# Reshaping a nanobody against ribosomal protein eL18

The target was large ribosomal subunit protein eL18 from Candidatus Marsarchaeota group 2.

Target sequence: MRRTGPTNIWLRLLASRLIKYSNIYKCKVWRRIATDLLKPSRQRVAVNLSLIERSTAGGLTVIVPGSVLGSGQLSKPVKIAAYRFSATAKRKIIEAGGQALTLDELLEQNPKGKGVIILR

Starting nanobody, numbered sequentially along its chain: EVQLVESGGGLVQPGRSLTLSCAASGFTSSLDPDGWYRQAPGKQRELVAAITIDVEYYADSVKGRFTISRDNAKNSIYLQMNSLRPEDTALYYCARNRSVNYDEEDFVWGQGTQVTVSS

Every structure and every effect on binding described here came from computation rather than measurement.

## 1. G35S and A50R

With G35S and A50R in place, the target was predicted to be engaged worse than by the starting design, which remained the current lead. The binder's A50, in CDR2, had rested against target W10, while G35 in CDR1 had just grazed that ring. The mutant gave no reliable pose. A long, charged arginine may have been hard to fit beside the tryptophan, but its effect could not be separated from the serine's.

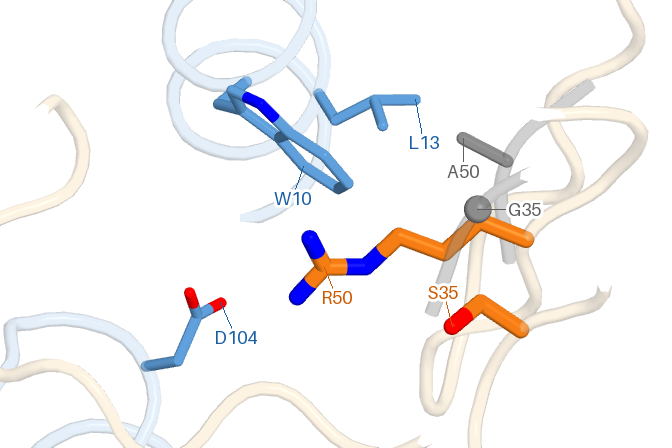
G35S and A50R near target W10, L13 and D104, with old side chains in gray, new ones in orange and target residues in blue. In every panel, a dashed line is a polar contact in that particular model; some don't hold up in repeat predictions, and the text doesn't count them.

## 2. L31V and F107I

For the L31V and F107I mutant, expected binding was on par with the current lead's, and neither substitution was kept. In CDR1, the shorter valine still reached target E108 but lost E105. In CDR3, isoleucine took over the phenylalanine's contact with target W10. That tryptophan also gained binder N97 as a neighbor and lost binder L47, suggesting a roughly even trade.

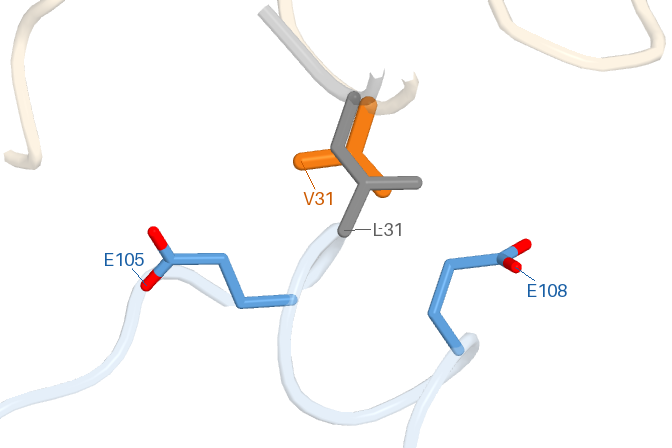
L31V beside target E105 and E108.

## 3. A50F

The A50F form of the binder was predicted to grip the target less tightly and was set aside. Alanine's methyl group had sat against target W10, and with phenylalanine there, the complex could not be modelled with confidence. Taken with the earlier arginine mutant, this suggested that position 50 had little room for a large side chain, even a hydrophobic one.

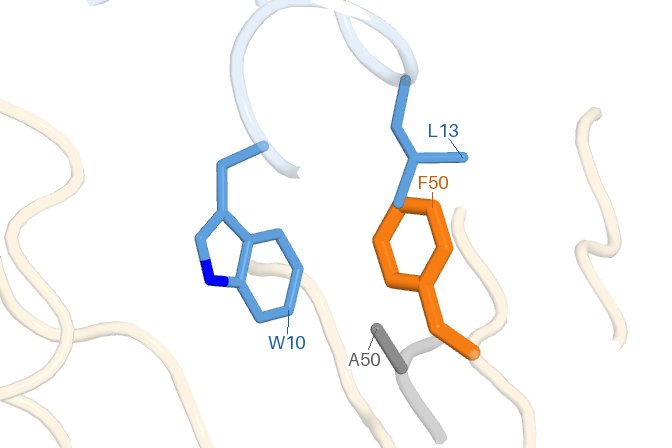
A50F beside target W10 and L13.

## 4. F107L

With F107L, the modelled complex seemed about as tightly bound, so the current lead stood. Leucine lay against target W10, as phenylalanine had. Elsewhere, binder D103 gained a hydrogen bond to target Y83, while binder L47 lost touch with W10. In this background, an aliphatic side chain appeared able to stand in for the aromatic ring.

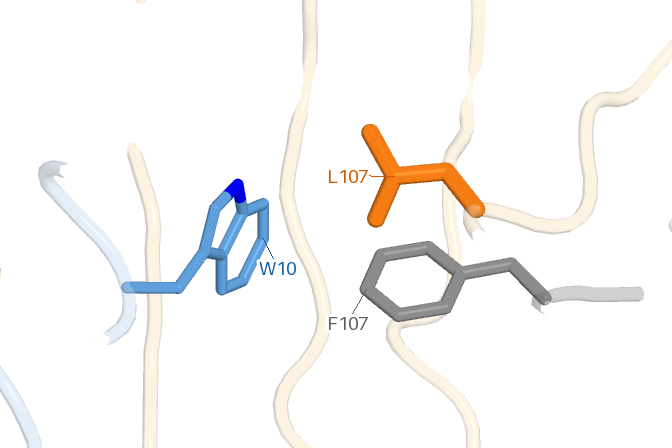
F107L next to target W10.

## 5. N101E

With N101E, the target was engaged worse than by the current lead in the prediction, and the substitution was dropped. In CDR3, N101 had leaned on target R84 and hydrogen-bonded to the backbone of target F85. The mutant had no dependable pose. Glutamate might look like a natural partner for arginine, but it is longer than asparagine and lacks its amide donor, so it may have suited the backbone bond poorly.

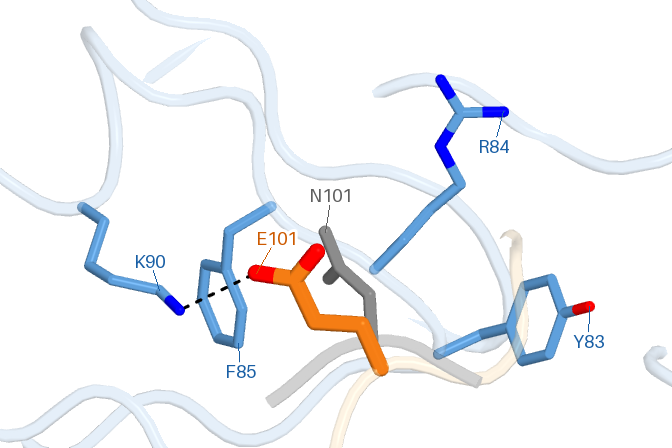
N101E among target Y83, R84, F85 and K90.

## 6. D34S

For the D34S mutant, binding was expected to be stronger, and it became the current lead. Both aspartate and serine at this CDR1 position only brushed target W10, and binder L31 lost its contact with target E108, so the contacts did not explain the gain. One possibility was that a small, neutral side chain cost less to shield from water than a charged one.

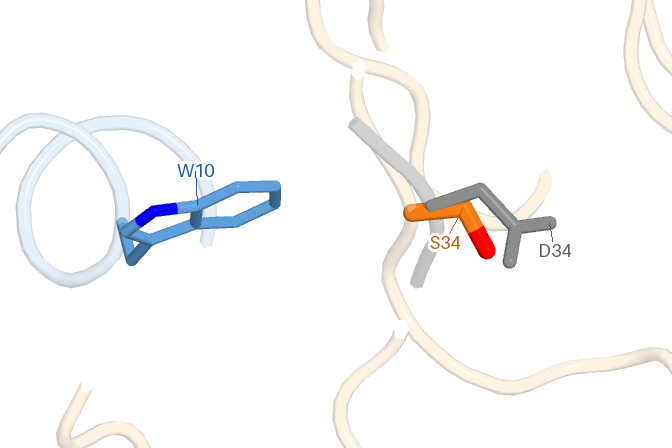
D34S near target W10.

## 7. Y57N

The Y57N form had a looser predicted grip than the current lead and was not kept. Asparagine at this CDR2 position still touched target I9 and L13, as tyrosine had. Binder Y102 gained a hydrogen bond to the backbone of target D104, and binder L47 came away from target W10. A small polar amide probably covered the hydrophobic I9 and L13 less well than a broad ring.

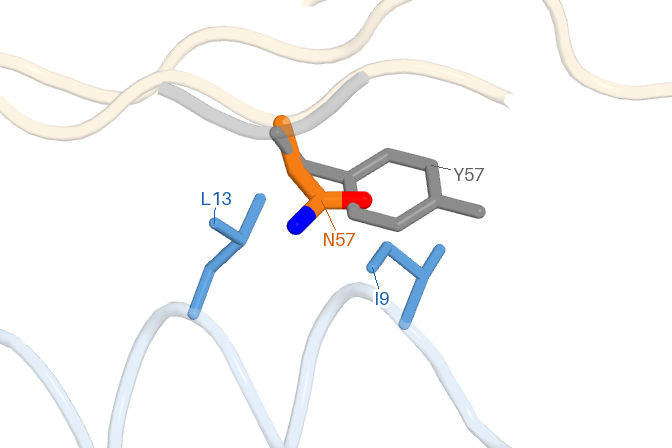
Y57N beside target I9 and L13.

## 8. P33W and F107W

With P33W and F107W, the computed complex seemed more loosely bound, and the pair was discarded. In CDR1, W33 kept proline's contact with target W10 and also reached L13, but W107 only skimmed W10, where phenylalanine had sat snugly. Binder L31 gained contact with target E105, and new hydrogen bonds linked binder D54 to target K20 and binder Y102 to target L103. The added bulk may have disturbed the fit around W10, though neither substitution could be blamed alone.

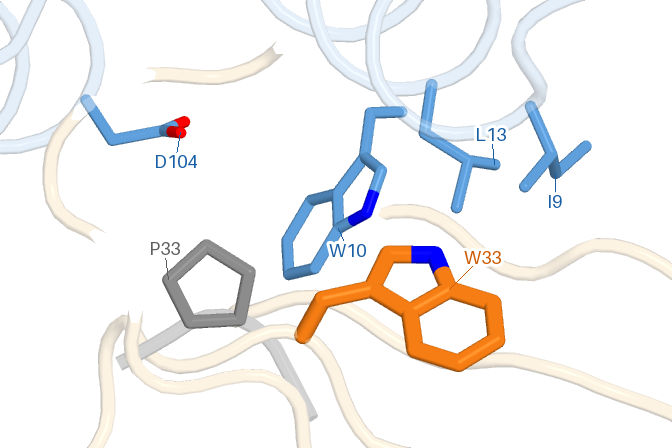
P33W among target I9, W10, L13 and D104.

## 9. N101F

With N101F in place, predicted engagement was worse than for the current lead, so asparagine stayed. As with glutamate, no trustworthy pose emerged. Phenylalanine could in principle lie against target R84, but its side chain could not hydrogen-bond to the backbone of target F85. Both replacements pointed toward a need for asparagine's compact shape and bonding geometry.

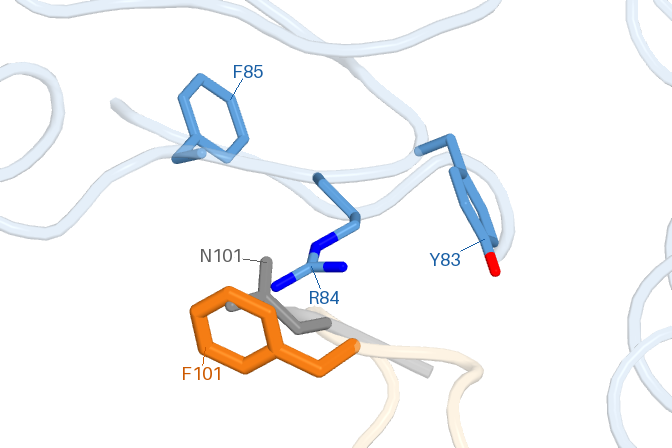
N101F near target Y83, R84 and F85.

## 10. Y102N and F107L

For the Y102N and F107L mutant, expected binding was weaker than the current lead's, and neither change was carried forward. In CDR3, Y102 had nestled against target W10, L14 and Y83 and hydrogen-bonded to target D104. Asparagine managed only a glancing contact with Y83. Binder L107 still met W10, although L47 no longer did, and binder L31 picked up target E105 and E108. Losing the tyrosine looked the likelier cause, but that substitution was not tested alone.

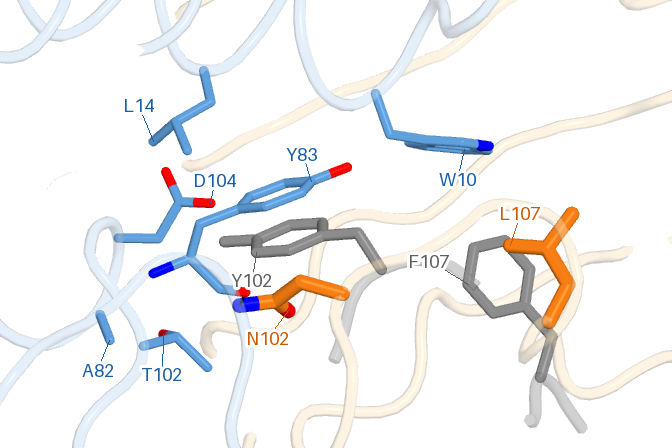
Y102N and F107L with target W10, L14, Y83 and D104.

## 11. T52L and I53V

The T52L and I53V form was predicted to grip the target far more tightly, and it became the current lead. In CDR2, T52 had touched only target L13, whereas leucine reached L13, L14, R17 and D104. The smaller V53 kept target R17 and gave up E108. Binder D54 now lay against target Y21 and hydrogen-bonded to it, and binder L31 gained target E105.

Some contacts went, too: binder L47 and Y102 left target W10, and binder V100 left target T102. Leucine plausibly filled a hydrophobic gap along the target helix, although the gain belonged to the pair.

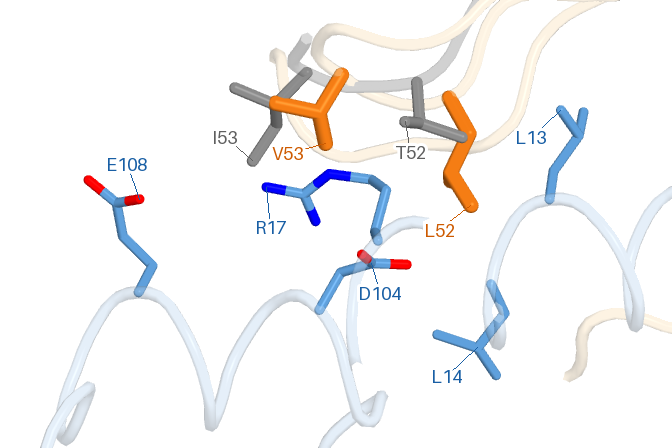
T52L and I53V with target L13, L14, R17, D104 and E108.

## 12. S30K and L31F

With S30K and L31F, the modelled complex seemed more tightly bound, making this mutant the current lead. In CDR1, S30 had lacked a lasting partner, while lysine formed a salt bridge with target E108. F31 covered target E105 and E108, as leucine had, and extended to D104. Binder V53 and Y102 also settled against D104, and binder L47 returned to target W10. A positive charge and a broad ring appeared to suit this acidic helix, though their separate shares were unknown.

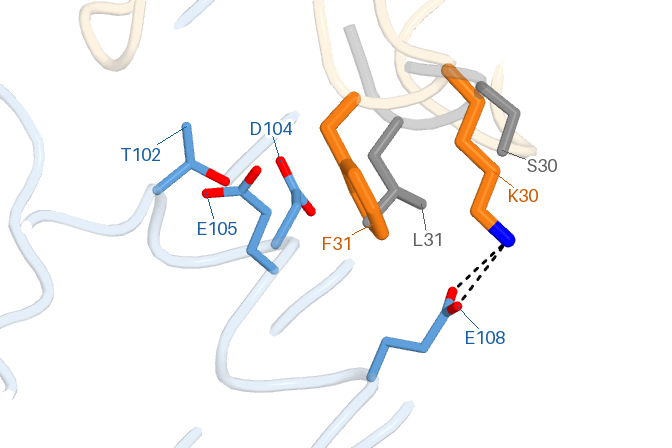
S30K and L31F with target T102, D104, E105 and E108.

## 13. S99P

With S99P in place, the target was predicted to be engaged less well than by the current lead, and serine was retained. In CDR3, S99 had made only faint contact with target K90, and proline found no consistent partner. Binder L47 lost target W10, and binder D103 no longer rested on target Y83. Proline restricts the backbone and removes its amide hydrogen, so it may have altered the loop's shape.

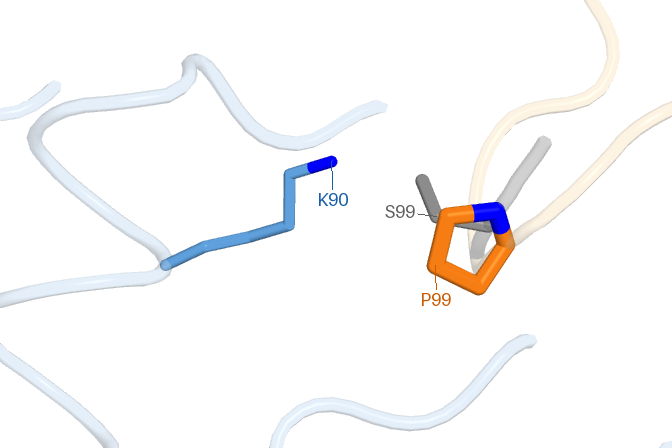
S99P near target K90.

## 14. G35L and F107L

For the G35L and F107L mutant, binding was expected to be far weaker than the current lead's, and the pair was dropped. Where G35 had grazed target W10, leucine met target I9. Binder L107 kept contact with W10 and N97 joined it, but the tryptophan lost its hydrogen bond to binder Y37 and its contacts with binder L47 and A50. Binder D54 and V55 made new contacts with target K20 and S16, respectively. Bulk at position 35 may have displaced W10 from its seat, though F107L could also have contributed.

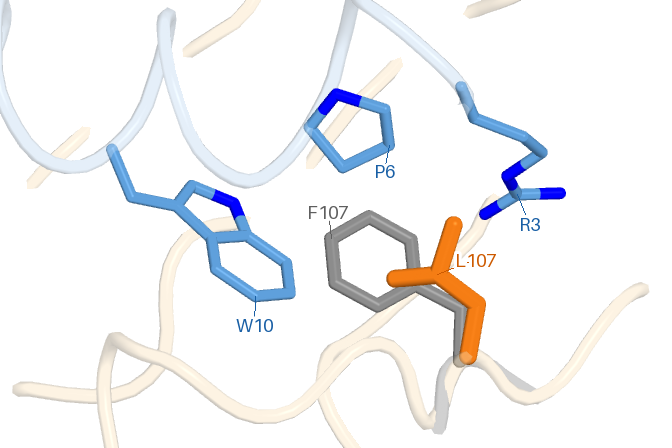
F107L with target R3, P6 and W10, the old binder overlaid on the new pose.

## 15. L52P

The L52P form gripped the target far less tightly in the prediction, so leucine stayed. Proline kept target L13 and touched W10, but gave up L14, R17 and D104. Binder V55 also lost target L13. Proline's short ring probably left the gap unfilled and may have strained CDR2, which supported the idea that leucine's reach mattered.

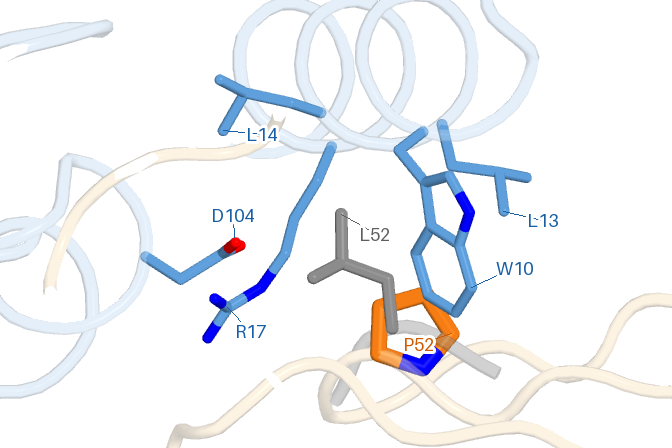
L52P among target W10, L13, L14, R17 and D104.

## 16. F107L

With F107L alone on the current lead, the computed complex seemed far more loosely bound, and phenylalanine stayed. Leucine still met target W10, and binder Y37 now pressed against that ring too. Farther away, binder V53, Y57 and V100 lost target D104, L13 and L101, respectively. The same substitution had been about neutral in the starting design, and the local contacts did not explain the difference. Perhaps the remodelled interface relied more on phenylalanine to hold its alignment.

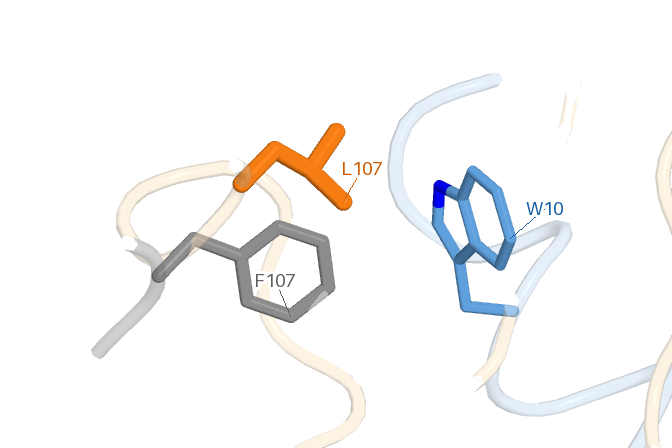
F107L beside target W10.

## What eL18 wanted from a binder

The best design carried S30K, L31F, D34S, T52L and I53V. Its interface was modelled with confidence, and its predicted binding was far better than the starting nanobody's.

Final sequence: EVQLVESGGGLVQPGRSLTLSCAASGFTSKFDPSGWYRQAPGKQRELVAAILVDVEYYADSVKGRFTISRDNAKNSIYLQMNSLRPEDTALYYCARNRSVNYDEEDFVWGQGTQVTVSS

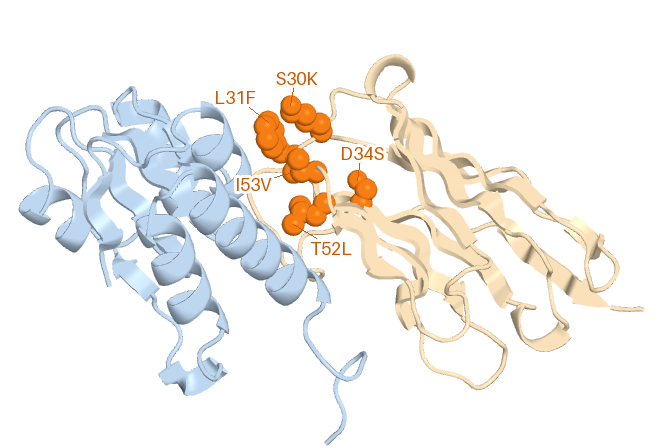
The final complex, with the target in pale blue, the binder in pale orange and side chains that differ from the start as orange spheres.

The predictions favored a close-fitting seat for target W10, built from binder P33, L47, A50 and F107, with a hydrogen bond from framework Y37. Small residues were preferred at binder positions 35 and 50, and serine over aspartate at 34. Along the same target helix, they favored hydrophobic cover from binder L52, V53, V55 and Y57, with the acidic D54 pairing with target R17 and K20 and hydrogen-bonding to Y21.

Against the target's acidic D104, E105 and E108, the favored combination was a positive side chain at binder position 30 and an aromatic one at 31. In CDR3, it was a compact amide at 101 for the backbone of target F85, and a tyrosine at 102 spanning target L14, Y83, T102 and D104.

The predictions argued against extra bulk around target W10, proline at binder positions 52 and 99, and trading the interface tyrosines for asparagine. They also favored keeping F107, where a swap that looked harmless in one background was costly in another.